Antibody recognition of a BrnT family toxin

The site on this bacterial BrnT family toxin poses a mixed chemical problem. Nonpolar side chains lie among charged residues and exposed backbone, so a binder must cover the greasy surface without stranding polar groups away from water.

The target sequence is: MKLDGFEWDDGNWPKCAKHSVSKAEIEFVLMHTPMVMPDRSPVTQEARFNAVGVTEQGRHLFVVFTLRPRGEGMRLRPISARYMHEKEIKRYEQ

The starting antibody Fv is: VH: QVQLVQSGAEVKKPGASVKVSCKAFGYTSTNYTIHWVRQAPGQGLEWVGWIAFKIGLANYAQKFQGRVTMTRDTSISTAYMELSRLRSDDTAVYYCARHKMITRILVIWGQGTMVTVSS VL: DIQMTQSPSSVSASVGDRVTIACRASESVKNRLNWYQQRPGKAPQLLIYAASTLQSGVPSRFSGSGSGTDFTLTINSLQPEDFATYYCQQGFSEPLTFGGGTKLEIK

The predicted pose of the binder on its target:
């Protein structure tokens, strides 16, 4: 599956962002080799994934997203995004 | 202990395809990203793209869009890179490499796979 | 794309010499600059990451410095095993890009 961009609409923006996380920060993290894993307990019909990565400014971001097929590619649909605290960061850097 | 072992050398004709494998051994969390990097004889290193192993999501350098496909088989801890419509300037050693968790530091490299394209 | 320019392309030196290798990025990569050593017929091996941090197991005769666009790898008191090709690589943005390499040869 090839990454082909992002899906944004009124259903997920601006409400997916917490505490002033920008759309640009979410996109940067998701495009720049994030650590990706399945969501621990998916409660929807649509599979969810977690991404952990670092913004251009060096802040760690936790993003929940889904995959949306488009042609032969895949678009990422962010669902929620937040900055991470140091204890949480250590859990993922092990 | 952690290591990446690649498939053997390949000789191909122009217009063919090649599929190189990269098998992970040792401690095997599937939450990692495999990069592919190539090196033409006597030349430097060129990044081809990455695959997020767990979910199969891949991203390719613009130069390879439309000719490269990266896949994986989670049951045997193996990533693949397939390059199609080969031409002589695709002759290179192809490396897989695993980056350090959250950063883009290529810490663990496979031994390389020589792909020779000649008529 | 961020272009990485290495200089010199080759250098001849003797065991015990001090060598410096320069790497310049076409735009700031902050400290996201890595150095690799590649011996003939082998895969690259990480030496230094984040511009100046030595990878575990790398001898202290290797050091890195710089930030932004200008970076330097220094090898103090060259050893026979140090004769190899050295590459810088920026990990700031995709595509990931490498310098053209510096071949260090025995004089």

All structures and binding effects described here are computed, and none is measured. Numbering is sequential along each chain. Binder residues carry the prefix VH or VL, and unprefixed residues belong to the toxin. Each variant is made from and compared with the working design, the best so far, which changes only where stated.

1. Alanine in place of VH Gly56 accompanies phenylalanine in place of VL Glu94. The glycine forms a backbone hydrogen bond with Met1, while the glutamate touches His32 and hydrogen-bonds to Thr33. One would expect this variant to bind more weakly than the working design. No reliable complex emerges. Lost hydrogen bonds or a less flexible backbone could be responsible, but the mutations cannot be separated.

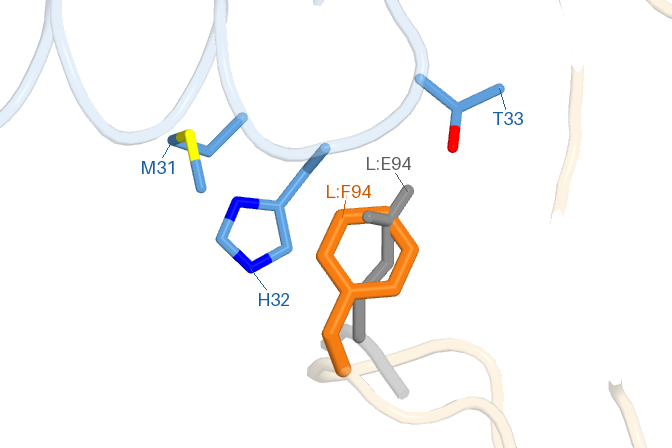
Phenylalanine (orange) in place of VL Glu94 (gray) is overlaid on the earlier pose, beside the toxin's Met31, His32 and Thr33 (blue). The close-ups each come from a single predicted structure, whose polar contacts are dashed; the description keeps to bonds found in a majority of the models.

2. Asparagine stands in place of VH Ile102, which lies against Val52, Gly53, His60, Tyr92 and Glu93. With this mutation, predicted binding gets worse. The new arrangement is uncertain, but a short amide plausibly covers this partly nonpolar patch less well.

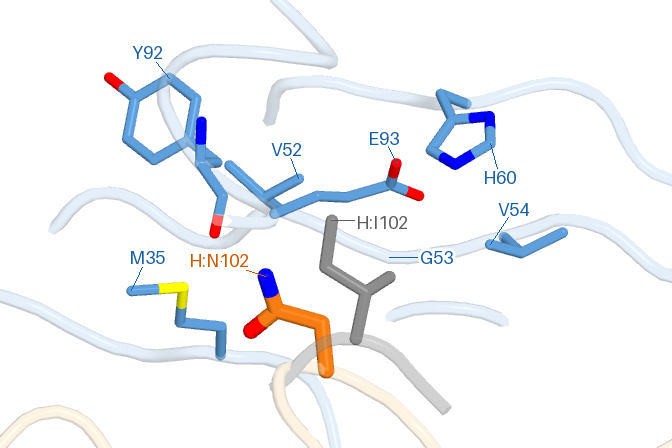
Asparagine in place of VH Ile102 is overlaid on the earlier pose, near Val52, His60 and Tyr92.

3. Serine stands in place of VH His35, which contacts Thr33. Per the model, this probably impairs recognition of the toxin. There is no dependable pose, though serine may be too short to fill the space the ring vacates.

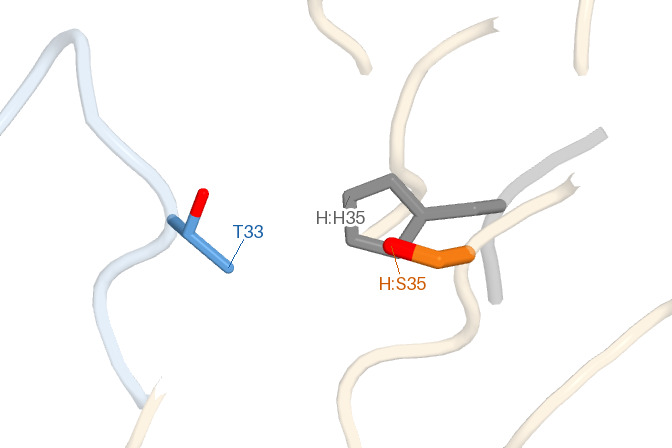
Serine in place of VH His35 appears with Thr33.

4. Aspartate in place of VH Leu57 joins histidine in place of VL Ser93. The leucine rests on Leu3 and Met74, and the serine grazes His32. The antibody is now predicted to bind less readily. Its placement is unresolved. A carboxylate facing nonpolar side chains is a likely penalty, although the histidine may contribute.

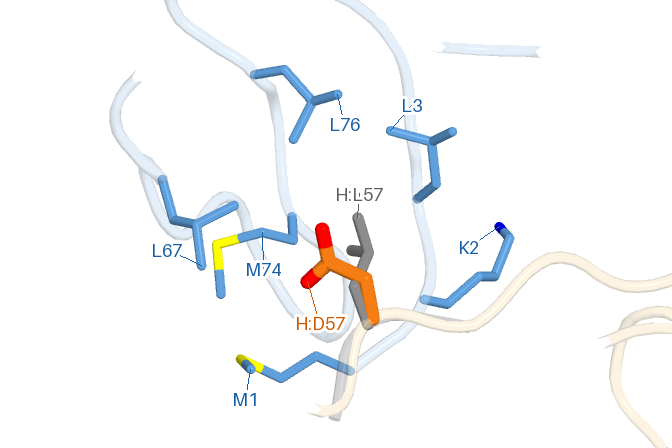
Aspartate in place of VH Leu57 is overlaid on the earlier pose, near Leu3, Met74 and Leu76.

5. Histidine stands in place of VL Lys30, which only brushes Glu56 and Gln57. After this mutation, computed affinity holds. The ring settles against Gln57, a contact that seems too peripheral to matter, and the working design keeps its lysine.

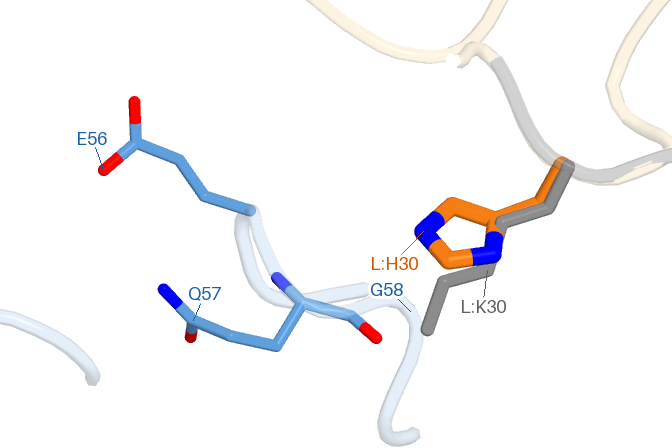
Histidine in place of VL Lys30 appears near Glu56 and Gln57, with the earlier binder overlaid on the new pose.

6. Proline in place of VH Met101 comes with lysine in place of VL Ser93. The methionine contacts Met35 and Tyr92, while the serine scarcely reaches His32. When both are introduced, predicted binding is greatly improved, and this becomes the working design. Proline retains the Met35 contact, lysine lies against Phe28 and forms a salt bridge with Glu56, and VL Glu94 gains a backbone hydrogen bond to His32. Charge pairing and a stiffer CDR-H3 loop could both help, in unknown shares.

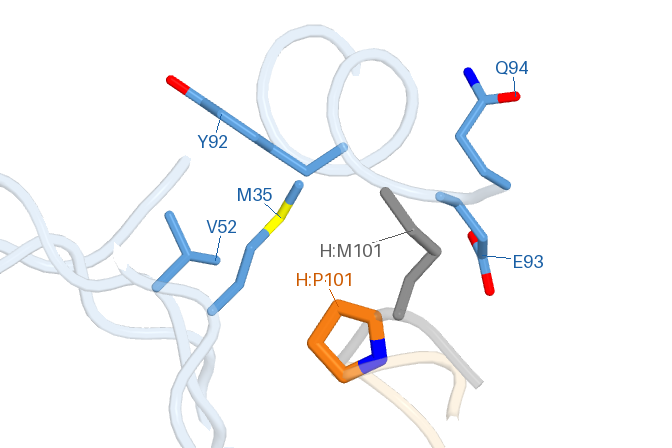
Proline in place of VH Met101 appears with Met35, Tyr92 and Glu93.

7. Glutamine in place of VH Ile102 accompanies asparagine in place of VH Arg104. The isoleucine now touches His60 and Glu93. The arginine rests on His32 and Thr33 and hydrogen-bonds to the His32 backbone. One would expect this variant to bind about as tightly as the working design, which stays unchanged. Glutamine contacts Glu93 and makes a backbone hydrogen bond to it. Thr33 bonds to the asparagine and meets VL Leu96, but loses a hydrogen bond with VL Glu94, so the exchanges may cancel.

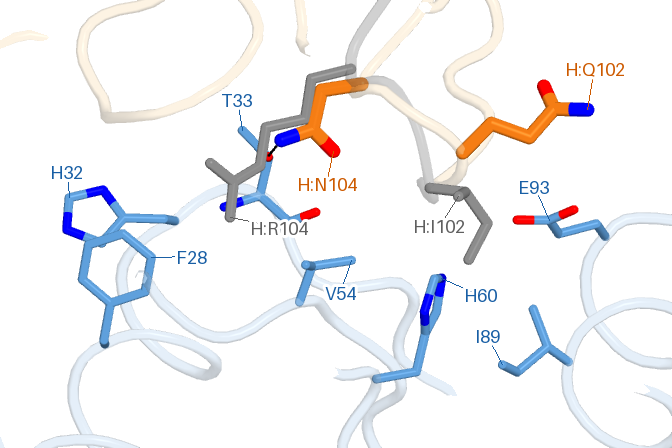
Glutamine in place of VH Ile102 and asparagine in place of VH Arg104 appear with His32, Thr33, His60 and Glu93.

8. Glutamine in place of VH Lys100 joins leucine in place of VH Arg104. The lysine touches Gln94 and hydrogen-bonds to its backbone, while the arginine engages His32 and Thr33. For this pair, modelled binding gets worse. Glutamine finds no lasting contact, leucine keeps only Thr33, and VH Asn31 leaves Met37. Giving up hydrogen bonds without replacement may explain the decline.

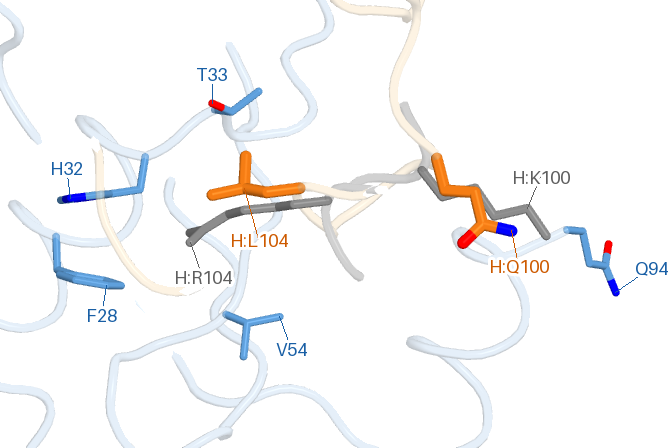
Glutamine in place of VH Lys100 and leucine in place of VH Arg104 appear with His32, Thr33 and Gln94.

9. Methionine in place of VH Ile55 comes with tryptophan in place of VL Glu94. The isoleucine sits against Val36, Pro38 and Phe49, and the glutamate hydrogen-bonds with His32 and Thr33. Per the model, the pair probably impairs recognition severely. No trustworthy pose results. The indole may crowd the toxin's loop, or flexible methionine may fit the nonpolar patch poorly.

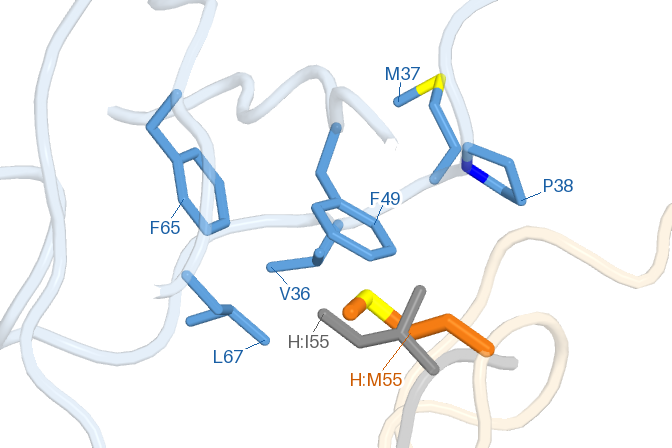
Methionine in place of VH Ile55 appears with Val36, Pro38 and Phe49.

10. Glutamate in place of VH Ala58 accompanies lysine in place of VH Ile102. The alanine pairs its backbone with those of Met1 and Leu3, and the isoleucine contacts His60 and Glu93. The antibody is now predicted to bind far less readily. Glutamate engages Met1 and Lys2 but loses the Leu3 bond, while lysine merely skims Met35 and Tyr92. VH Trp50, VH Tyr60 and VL Arg32 also lose contacts, suggesting that one or both new charges shift the whole interface.

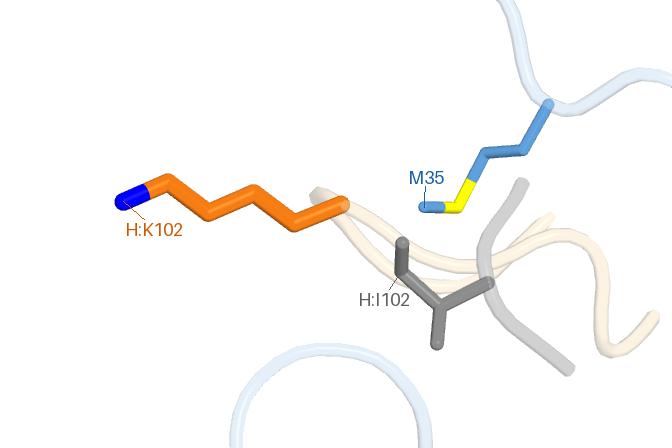
Lysine in place of VH Ile102 appears near Met35, with the earlier binder overlaid on the new pose.

11. Valine stands in place of VH Ile102, the neighbour of His60 and Glu93. Following this mutation, predicted affinity holds, and isoleucine stays. Valine keeps both contacts and adds Ile89, while VL Glu94 loses a hydrogen bond to Thr33. The similar branched shape probably suffices.

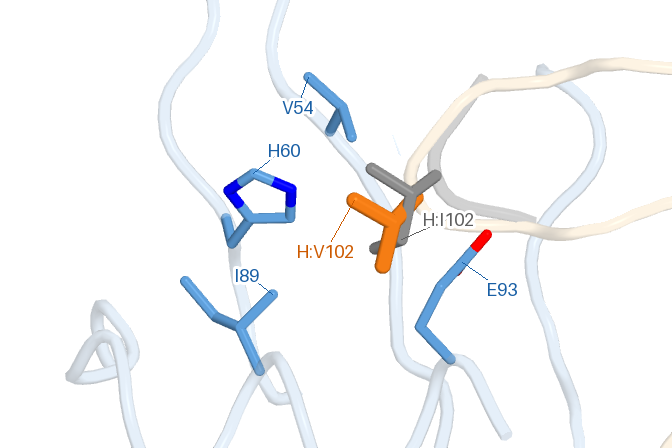
Valine in place of VH Ile102 appears with His60, Ile89 and Glu93.

12. Serine in place of VH Lys54 joins alanine in place of VH Arg104. The lysine leans on Pro38, and the arginine engages His32 and Thr33. When these enter the working design, computed binding is improved, and both are carried forward. Serine hydrogen-bonds to the Val36 backbone, alanine still touches Thr33, and VH Pro101 reaches Glu93. Shorter side chains may allow a closer fit with less motion to freeze, though neither mutation is tested alone.

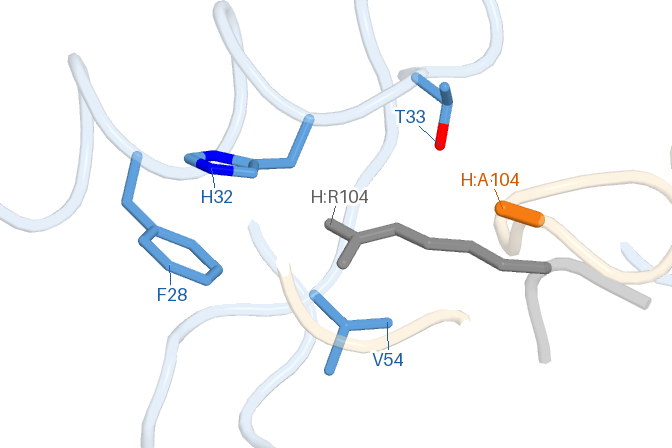
Alanine in place of VH Arg104 appears with Phe28, His32 and Thr33.

13. Glutamine in place of VH Ala52 comes with glutamate in place of VH Gly56. The alanine touches Val36, and the glycine bonds backbone to backbone with Met1. One would expect this variant to bind more weakly than the working design. Both interactions survive, glutamine adds a hydrogen bond to the Pro34 backbone, and VH Leu57 gains Met74, while VH Trp50 loses Pro34. These contacts do not readily explain the decline.

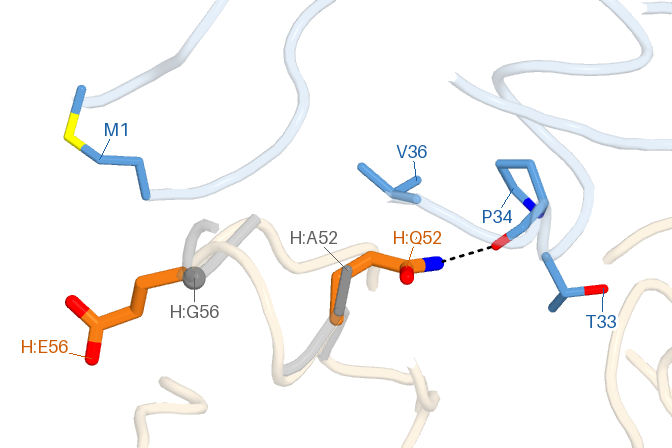
Glutamine in place of VH Ala52 and glutamate in place of VH Gly56 appear with Met1, Pro34 and Val36.

14. Valine stands in place of VL Glu94, which contacts His32 and hydrogen-bonds to the Thr33 backbone. Here predicted binding gets better, and the working design takes up the valine. It rests on His32 and makes a backbone hydrogen bond to it, while VL Phe92 gains Phe28 and VL Lys93 gains His32. A compact, uncharged residue probably lets CDR-L3 settle without the cost of stripping water from a carboxylate.

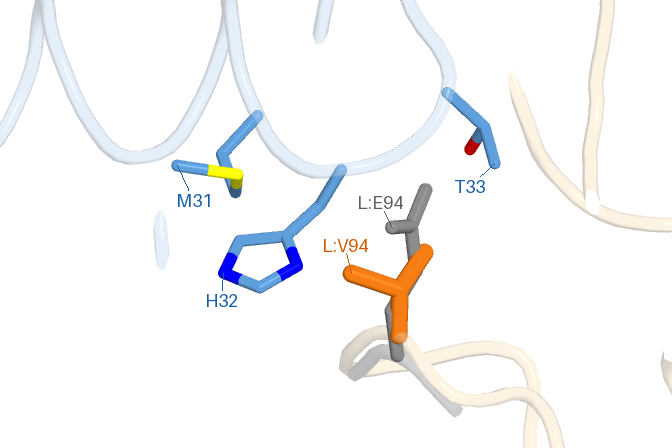
Valine in place of VL Glu94 appears with Met31, His32 and Thr33.

15. Threonine stands in place of VH Ile102, which now covers Val52, Gly53, His60 and Glu93. Per the model, this probably leaves recognition intact, and isoleucine is retained. Threonine touches Val52 and Glu93 and hydrogen-bonds to the latter, perhaps offsetting its reduced packing.

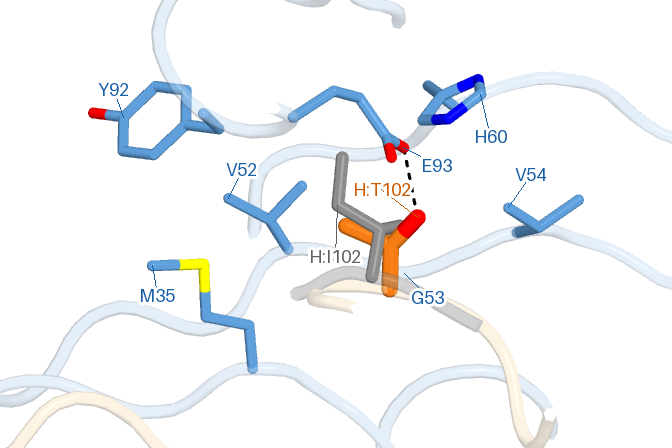
Threonine in place of VH Ile102 appears with Val52, His60 and Glu93.

The best design overall is variant 14, predicted to bind far better than the start through a confidently modelled interface. It carries VH Ser54, VH Pro101, VH Ala104, VL Lys93 and VL Val94.

Its sequence is: VH: QVQLVQSGAEVKKPGASVKVSCKAFGYTSTNYTIHWVRQAPGQGLEWVGWIAFSIGLANYAQKFQGRVTMTRDTSISTAYMELSRLRSDDTAVYYCARHKPITAILVIWGQGTMVTVSS VL: DIQMTQSPSSVSASVGDRVTIACRASESVKNRLNWYQQRPGKAPQLLIYAASTLQSGVPSRFSGSGSGTDFTLTINSLQPEDFATYYCQQGFKVPLTFGGGTKLEIK

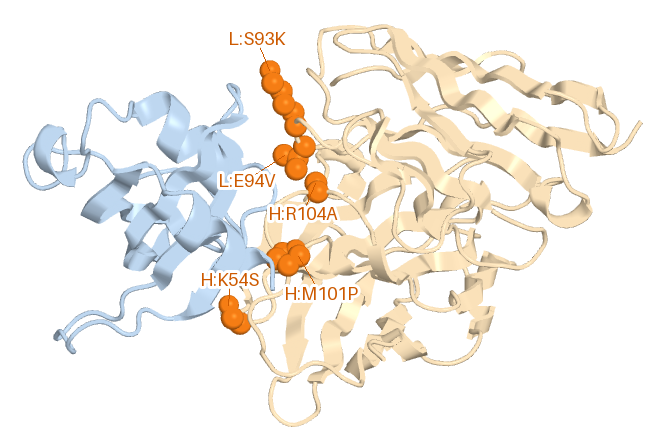
The final complex shows the toxin in pale blue and the antibody in pale orange, with side chains that differ from the start as orange spheres.

For this toxin, the predictions favor a CDR-H2 loop that combines backbone pairing with nonpolar packing. Small VH Gly56 and VH Ala58 pair with the toxin's amino terminus, VH Ile55 covers Val36 and Phe49, VH Leu57 meets Leu3, and VH Ser54 bonds to the Val36 backbone. Around His32 and Thr33, they favor the rings of VH His35 and VH Trp50 beside compact VH Ala104 and VL Val94, with VL Lys93 supplying a positive charge for Glu56. In CDR-H3, they favor VH Pro101 followed by a beta-branched residue, with isoleucine, valine and threonine serving about equally at VH 102. Glutamine is also tolerated there in one pairing. Of the retained mutations, only VL Val94 shows its predicted benefit in isolation.

The predictions disfavor serine at VH 35 and, at least in the starting design, asparagine at VH 102. Less certainly, because the evidence comes from paired mutations, they discourage aromatic bulk at VL 94, replacement of VH Gly56, acidic residues at VH 57 or VH 58, and lysine at VH 102.